Review of a minibinder against a NarL/FixJ family response regulator

The starting design is a 76-residue minibinder that lays two helices against a DNA-binding response regulator from Actinomycetes, a NarL/FixJ family protein with REC and HTH domains. All structures here are generated by a model, and all effects on binding are predicted from them rather than measured.

Target sequence: MRVAVVEDQPLLQDVLAEGLTSRGLTVVGRARDATEALLFLERTEPEVVLLDIRLPPGYSDEGLCLAETVRARYPAVGLLVLSSYAELHFAQRLLGMQEDARAVGYVLKERVGDLNELVEAIRRVAAGEVVVDRHLINRLMSRQRTSDPLERLSPHERRILALVAEGRSNLGIAEQMGCRVSTVEKHLSSITAKLDLAPIGEATRRGVNVRVLATLAFLRTVDSSAAAAGGPR

Starting design: GEKERLIKKLKKRLKRRKRNNSQIYRQVRDVAEENAEKTDDPEEIESDYDYLDSVEREFDERIKPLKDEIEEVESQ

Computed backbone of the complex, before any changes:
């Protein structure tokens, strides 16, 4: 099976080329940027191209632009896109790209250390399958789970909510913040609205304690943020 | 004719997109199911299935213009 590698980091490119060759693939070309890759593709017809999203000169989305160009000019070539953690917010864009394309794969760049799985993904892409790395899927799901409802709050509002979660009364909060109780009440009303909780009067009539719900929202976010920040799964 | 050939090409593209969407959906679903076996947190489970639902909705939205194009050509 004939493959090409587009990767600007020399050690990573060497690891990929050697690892794929030792597993029975033929590396027919290597490039460090989009210009070299396109020149190479004029002379060579690989079955699959591995390409990094971040390529020189800008190290932003040049690899996605290259993927689009390859799809348009070389429609028989399979694509395996390498993504990193810093690029996960582009992953939805990557998933949308394959609707018009032949077989394409999306693999986390950290997965280079597991070359057996990478070779399997390459073979599936060459066979016409769409492959999405289960670790990439899990990262996208983890980002949704850790979407922080508290990010709509100002730092001031977040501090007030933290004091609510400590069990302080509105008077205790006002004393600690150096403001009037009425100011705390206005902030709590704003916090309640931003968290999509019922207005205090409505919640009271329904027997719902808004302070408890706000406290639970705060504690769930803190726990989820700590889990997401703790590293990969 | 040329109209029938265009319709056949567009329908083939639609079928390919539906197949690819099904492959991705199943891979996302498999991860969501695997995660649900590993956790008892109902909010994590619900969030993962909400994500799966959002993937399906996005696929349906992206297919609609192609379906509409086929209908438009067929009505000419």
């Amino acid at each position: 099976m004939r493959v090409a590698v587009v990767e600007d980091q020399p050690l990573l490119q060497d690891v990929l080329a050697e690892g794929l060759t030792s597993r029975g693939l033929t590396v027919v070309g290597r490039a460090r940027d989009a210009t070299e890759a396109l020149l190479f593709l004029e002379r060579t017809e690989p079955e699959v191209v591995l390409l990094d999203i971040r390529l020189p000169p800008g190290y932003s989305d040049e690899g996605l632009c290259l993927a689009e160009t390859v799809r348009a000019r070389y429609p028989a070539v399979g694509l395996l896109v390498l993504s990193s953690y810093a690029e996960l917010h582009f992953a939805q864009r990557l998933l949308g790209m394959q609707e018009d394309a032949r077989a394409v794969g999306y693999v986390l760049k950290e997965r280079v250390g597991d070359l057996n799985e990478l070779v399997e993904a390459i073979r599936r892409v060459a066979a016409g399958e769409v492959v999405v790395d289960r670790h990439l899927i899990n990262r996208l799901m983890s980002r949704q789970r850790t979407s922080d409802p508290l990010e709509r709050l100002s730092p001031h509002e977040r501090r007030i909510l933290a004091l609510v979660a400590e069990g302080r009364s509105n008077l205790g909060i006002a004393e600690q913040m150096g403001c009037r109780v009425s100011t705390v009440e206005k902030h709590l009303s704003s916090i309640t609205a931003k968290l999509d909780l019922a207005p205090i009067g409505e919640a009271t009539r329904r027997g719902v304690n808004v302070r408890v719900l706000a406290t639970l929202a705060f504690l769930r976010t803190v726990d989820s943020s700590a889990a997401a920040a703790g590293g990969p799964r | 004719g040329e109209k029938e050939r265009l319709i056949k090409k567009l329908k083939k593209r639609l079928k390919r997109r539906k197949r690819n969407n099904s492959q991705i959906y199943r891979q996302v679903r498999d991860v969501a199911e695997e995660n649900a076996e590993k956790t008892d947190d109902p909010e994590e489970i619900e969030s993962d299935y909400d994500y799966l639902d959002s993937v399906e909705r996005e696929f349906d939205e992206r297919i609609k213009p192609l379906k509409d194009e086929i209908e438009e050509v067929e009505s000419q």

On the binder's first helix, Gln23 and Gln27 hydrogen-bond to the backbone of target Val130, and Gln27 also to that of target Val132. Binder Ile24, Val28 and Val31 cover a nonpolar patch that includes target Leu95, Val130 and Ile137. Further along, Glu34 forms a salt bridge with target Arg134, and Asn35 hydrogen-bonds to target Asn138. On the second helix, Asp48 pairs with target Arg145, Tyr51 rests against target Leu140, Met141 and Gln144, and Arg62 hydrogen-bonds to the backbone of target Gly96.

Every mutation is in the binder, and each mutant is built from and compared with the best design so far.

Glu44→Val + Glu58→Trp + Arg62→Leu is disfavored by the calculation. Val44 keeps the contact with target Arg145, and Trp58 reaches target Gln92 where the glutamate had no lasting partner. Leu62, however, loses the arginine's hydrogen bond and packing with target Gly96, a plausible cost in this design.

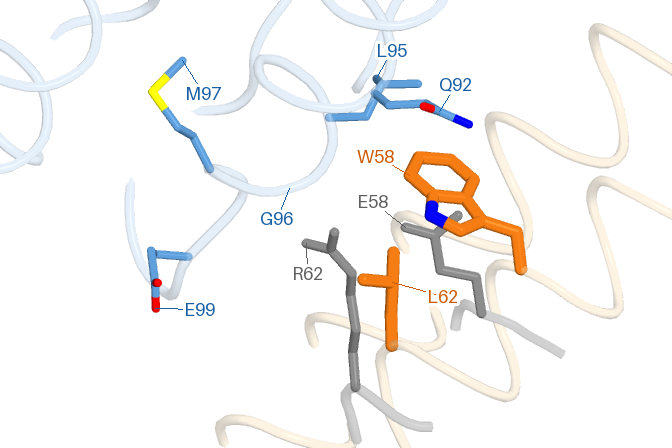
Glu58→Trp and Arg62→Leu near target Gln92, Gly96 and Glu99, with old side chains in gray, new ones in orange and target residues in blue. Here and below, any dashes link polar atoms that lie close in one sampled model; only those that persist from model to model count as bonds in the text.

Glu58→Trp + Glu61→Gly comes out behind in the prediction. Neither position holds a contact with the target before or after, so contacts do not explain the result. Glycine's flexibility may destabilize the second helix.

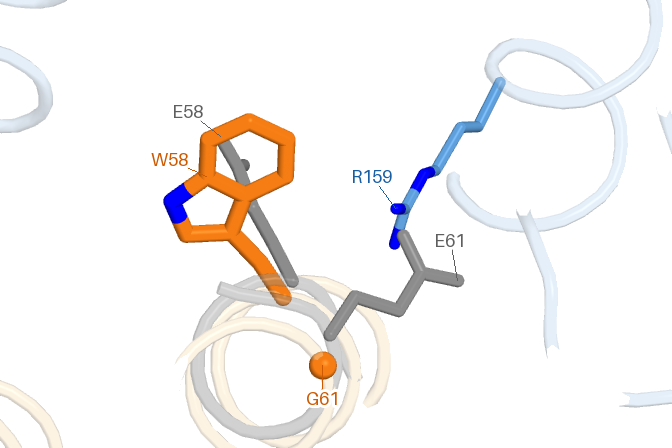
Glu58→Trp and Glu61→Gly with target Arg159, the old binder overlaid on the new pose.

Glu44→Val + Glu58→Trp leaves the prediction about level and is not kept. Val44 again meets target Arg145, while Trp58 gains target Gln92 and Pro232. This differs from the first mutant only in retaining Arg62, which points to Leu62 as the liability there.

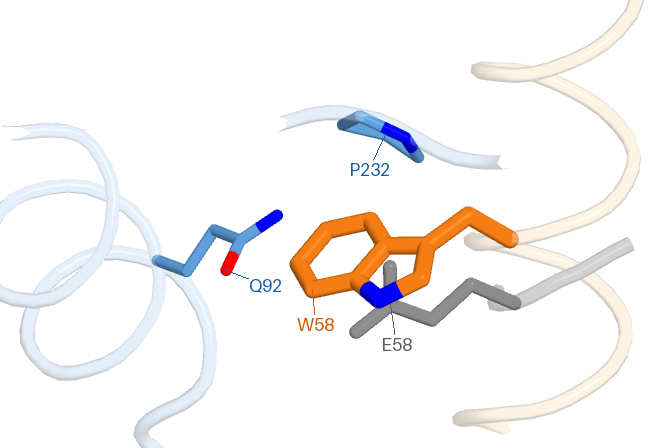
Glu58→Trp beside target Gln92 and Pro232.

Tyr51→Phe + Lys67→Glu makes little difference to the calculation, and the starting design stays. Phenylalanine meets the same target residues as tyrosine, Leu140, Met141 and Gln144, suggesting that the hydroxyl is dispensable. Position 67 remains out of contact.

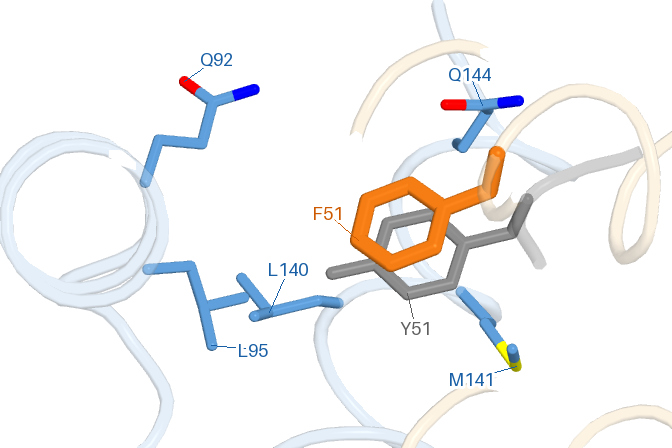
Tyr51→Phe among target Leu140, Met141 and Gln144.

Arg17→Gln + Gln27→Lys + Tyr51→His is far less likely to bind, by the model. The binder cannot be placed reliably, so its new contacts are unknown. The mutations alter the partners of target Glu99, the Val130 and Val132 backbone, and the Leu140 patch all at once, and the blame cannot be divided.

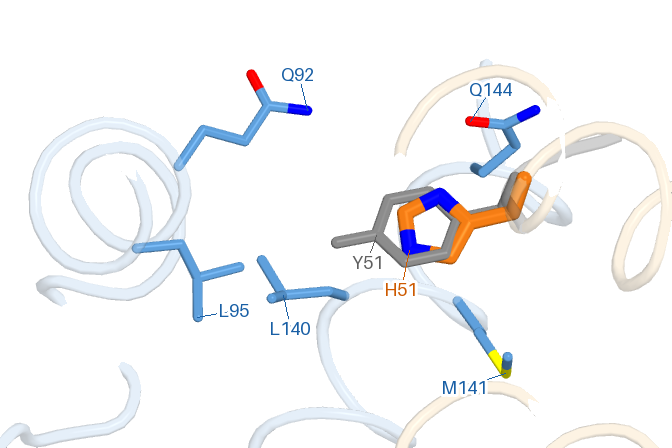
Tyr51→His overlaid on the earlier pose, near target Leu140, Met141 and Gln144.

With Lys11→Arg + Tyr51→Phe + Glu58→Trp, the modelled interface improves, and this becomes the best design so far. Phe51 adds target Leu88 to the tyrosine's contacts, and Trp58 lies against target Gln92, Leu95 and Gly96, which the glutamate did not engage. Position 11 has no regular partner either way. Burial of more nonpolar surface is a reasonable explanation, but both aromatic mutations have appeared earlier without a gain, so the credit belongs to the combination.

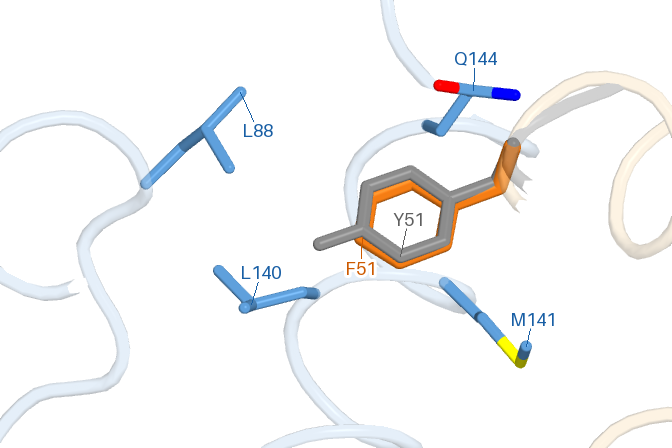
Tyr51→Phe with target Leu88, Leu140, Met141 and Gln144, the old binder overlaid on the new pose.

Asp48→Asn + Trp58→Glu is predicted to diminish binding greatly. No dependable pose emerges. Asparagine lacks the charge that paired Asp48 with target Arg145, and glutamate lacks the ring that covered target Gln92, Leu95 and Gly96, so the second helix probably loses two supports together.

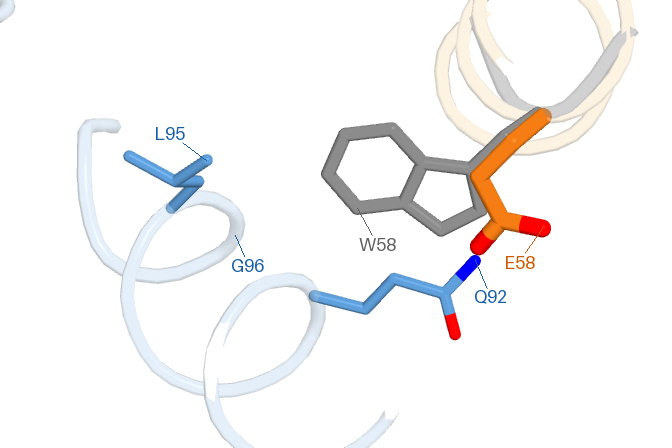
Trp58→Glu overlaid on the earlier pose, near target Gln92, Leu95 and Gly96.

Gln23→Ser + Asn35→Glu + Arg57→Gln falls far behind in the prediction, and the model cannot settle on a placement. Previously, Gln23 bonded to the backbone of target Val130, Asn35 bonded to target Asn138, and Arg57 paired with target Asp196. A shorter side chain, an added charge and a removed charge could disturb these respective interactions.

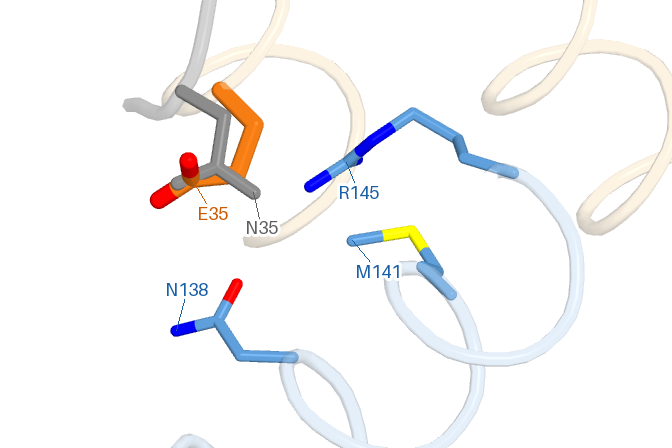
Asn35→Glu near target Asn138, Met141 and Arg145.

With Arg19→Tyr + Asp48→Glu + Arg62→Gln, the modelled interface deteriorates. Position 19 only grazes target Gly128 in either form. The longer Glu48 keeps the salt bridge to target Arg145 but loses contact with target Met141, and Gln62 gives up the hydrogen bond to target Gly96. New bonds from binder Arg17 to the target backbone apparently do not compensate.

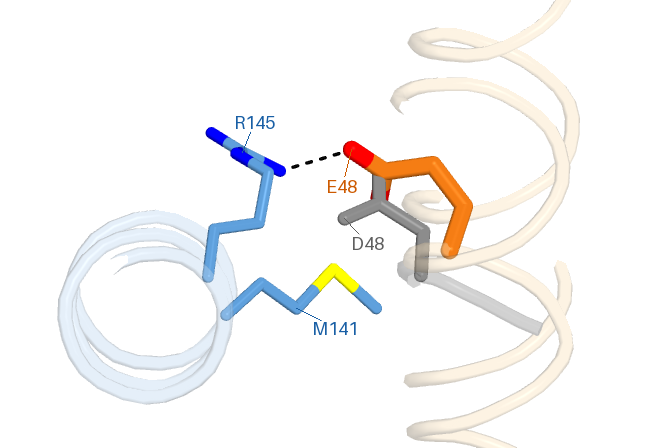
Asp48→Glu beside target Met141 and Arg145.

Arg19→Gln + Ala32→Asn + Asn35→Gln is strongly disfavored by the calculation. Positions 19 and 32 have marginal contacts at most, before and after. Gln35 loses the hydrogen bond to target Asn138, and binder Asn20 and Ile24 lose some packing further along the helix. An extra methylene may misplace the amide at 35, though asparagine at 32 is also a poorer helix former than alanine.

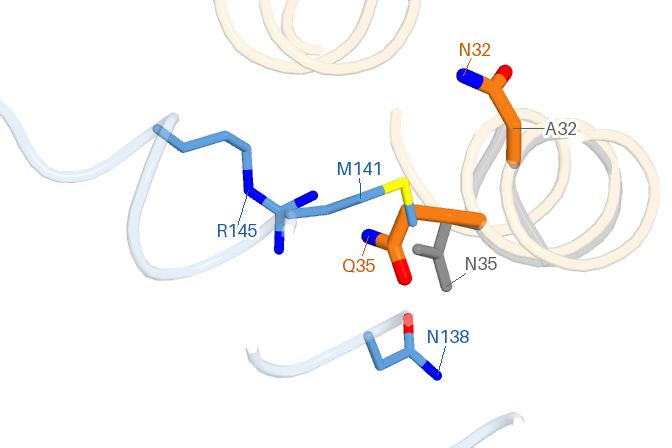
Asn35→Gln and Ala32→Asn near target Asn138, Met141 and Arg145.

Asn20→Arg + Glu44→Val is predicted to boost binding, and both mutations are carried forward. Asn20 hydrogen-bonded to target Gln98; arginine instead bonds to the backbone of target Leu95 and Met97 and lies along target Glu99 and Val130. Binder Arg62 meanwhile lets go of target Gly96. Val44 keeps the contact with target Arg145 and brought no evident gain earlier, so the likelier contributor is Arg20, whose long reach and several donors suit exposed loop carbonyls.

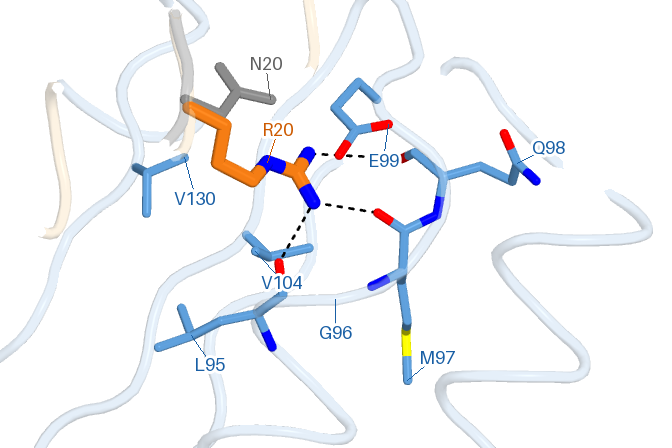
Asn20→Arg with target Leu95, Met97, Gln98, Glu99 and Val130, the old binder overlaid on the new pose.

Arg13→Ile + Arg20→Asn + Gln27→Asn is much less likely to bind, by the model. The binder shifts, with position 13 still at the fringe. Asn20 bonds to the backbone of target Ala101 in place of Leu95 and Met97. Asn27 loses the bonds to target Val130 and Val132, and binder Gln23 loses its own to target Val130. Since earlier designs tolerated Asn20, the shortened amide at 27 is a likely part of the damage.

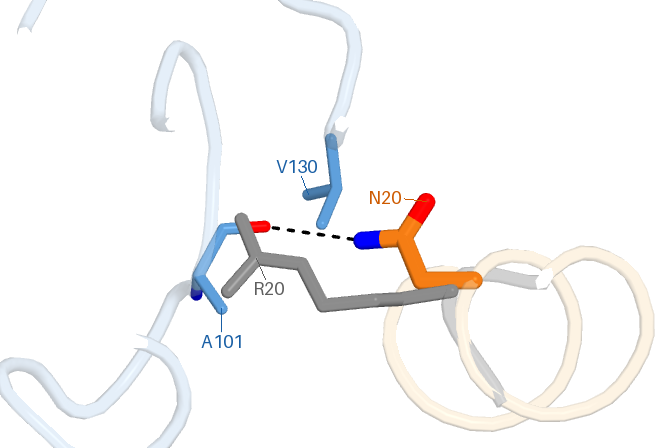
Arg20→Asn with target Ala101 and Val130, the old binder overlaid on the new pose.

Gln27→Met + Asp50→Ser + Phe51→Gln comes out far behind in the prediction, with no trustworthy structure for the complex. Methionine cannot reproduce Gln27's hydrogen bonds to the target backbone, and Gln51 puts a polar group where a ring covered target Leu88, Leu140 and Met141. Either seems more costly than replacing Asp50, which only brushed target Gln144.

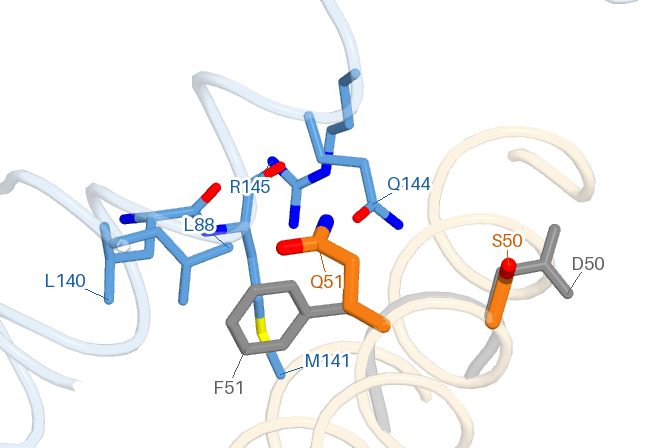
Phe51→Gln and Asp50→Ser overlaid on the earlier pose, near target Leu88, Leu140, Met141 and Gln144.

Glu46→Ala + Tyr49→His + Phe59→Leu is favored by the calculation and becomes the best design so far. None of these positions consistently touches the target before or after, and binder Val31 even loses contact with target Met141. The contacts do not account for the gain, which may arise within the binder's own fold.

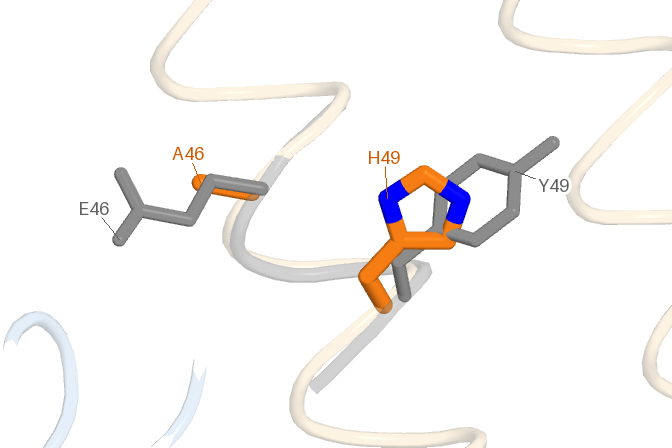
Glu46→Ala and Tyr49→His, the old binder overlaid on the new pose, with no target residue near enough to draw.

With Gln23→Phe + Val44→Gln + Arg62→His, the modelled interface deteriorates sharply. Phe23 cannot make glutamine's hydrogen bond to target Val130 and scarcely reaches that residue. His62 loses the salt bridge that Arg62 now makes with target Glu99, while Gln44 still meets target Arg145. The lost polar interactions are the probable cause.

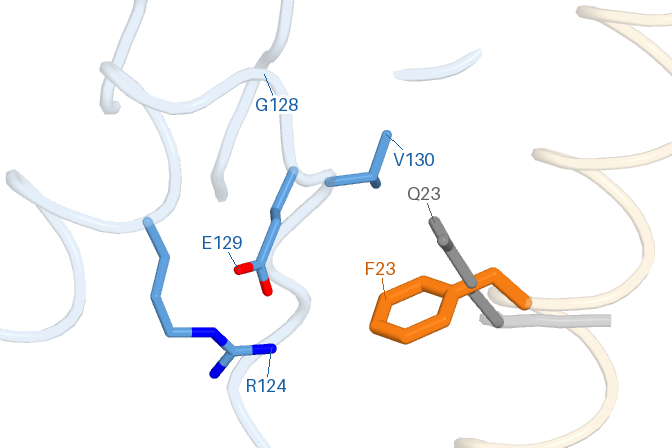
Gln23→Phe near target Arg124, Gly128, Glu129 and Val130.

Ser47→Ala + Phe51→Trp + Glu56→Leu is predicted to diminish binding. Ala47 loses a backbone hydrogen bond with target Gln144, and position 56 stays off the interface. Trp51 covers the same target residues as phenylalanine, Leu140, Met141 and Gln144, so the larger ring finds no new partner and may nudge the helix out of place.

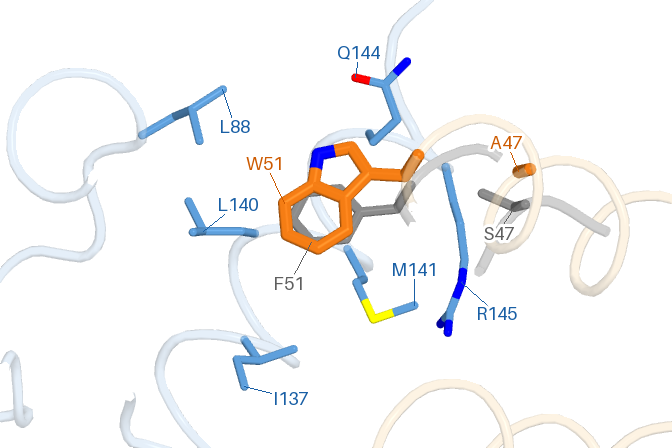
Phe51→Trp and Ser47→Ala near target Leu140, Met141, Gln144 and Arg145.

Glu43→Asp + Arg62→Leu comes out about even in the prediction and is not adopted. Position 43 has no target partner in either form. Leu62 trades the salt bridge with target Glu99 for contact with target Gly96. Binder Arg20 loses its backbone bonds, but binder Arg13 and Arg16 gain interactions with target Glu99, and binder Arg17 with target Leu95. This rearrangement may explain why leucine is tolerated here although it was costly earlier.

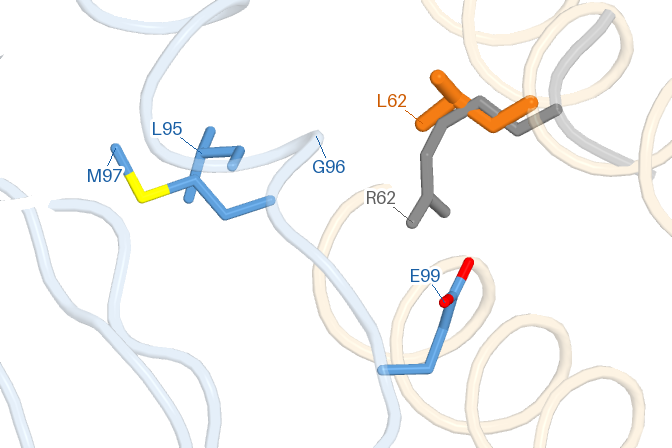
Arg62→Leu beside target Leu95, Gly96, Met97 and Glu99.

Val31→Ala + Glu34→Asp + Glu43→Leu is less likely to bind, by the model. Ala31 retains target Ile137 but no longer reaches target Arg134. Asp34 preserves the salt bridge to that arginine, and position 43 remains unengaged, so thinner packing at 31 is the most visible explanation.

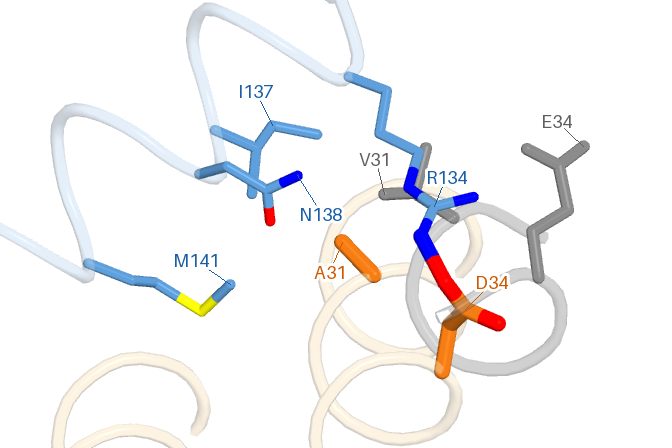
Val31→Ala and Glu34→Asp near target Arg134, Ile137, Asn138 and Met141.

The best design overall carries Lys11→Arg + Asn20→Arg + Glu44→Val + Glu46→Ala + Tyr49→His + Tyr51→Phe + Glu58→Trp + Phe59→Leu. It comes out far ahead of the starting design in the prediction, and its interface is modelled with confidence.

Final design: GEKERLIKKLRKRLKRRKRRNSQIYRQVRDVAEENAEKTDDPEVIASDHDFLDSVERWLDERIKPLKDEIEEVESQ

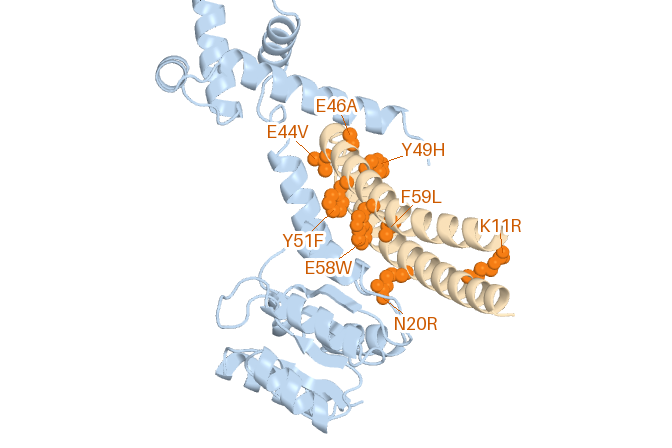
The final complex, with the target in pale blue, the binder in pale orange and side chains that differ from the start as orange spheres.

On the first helix, the predictions favor hydrogen bonds to the target's exposed loop backbone: glutamines at 23 and 27 for the stretch at target Val130 and Val132, and arginine at 20 for target Leu95 and Met97. Binder Arg16 and Arg17 complement the acidic target Glu99 and Asp100. Branched nonpolar residues at 24, 28 and 31 cover the patch from target Leu95 to Ile137, followed by an acid at 34 for target Arg134 and asparagine at 35 for target Asn138.

On the second helix, they favor aspartate at 48 for target Arg145, phenylalanine at 51 against target Leu140, Met141 and Gln144, and with it tryptophan at 58 over target Gln92, Leu95 and Gly96. Position 44 meets target Arg145 with varied side chains, and the need for arginine at 62 depends on the rest of the design. Because mutations came in groups, the cautions are inferences: avoid resizing or replacing the amides at 23, 27 and 35, neutralizing or lengthening Asp48, shrinking Val31, putting a polar or bulkier side chain in place of the phenyl ring at 51, and introducing glycine into the second helix.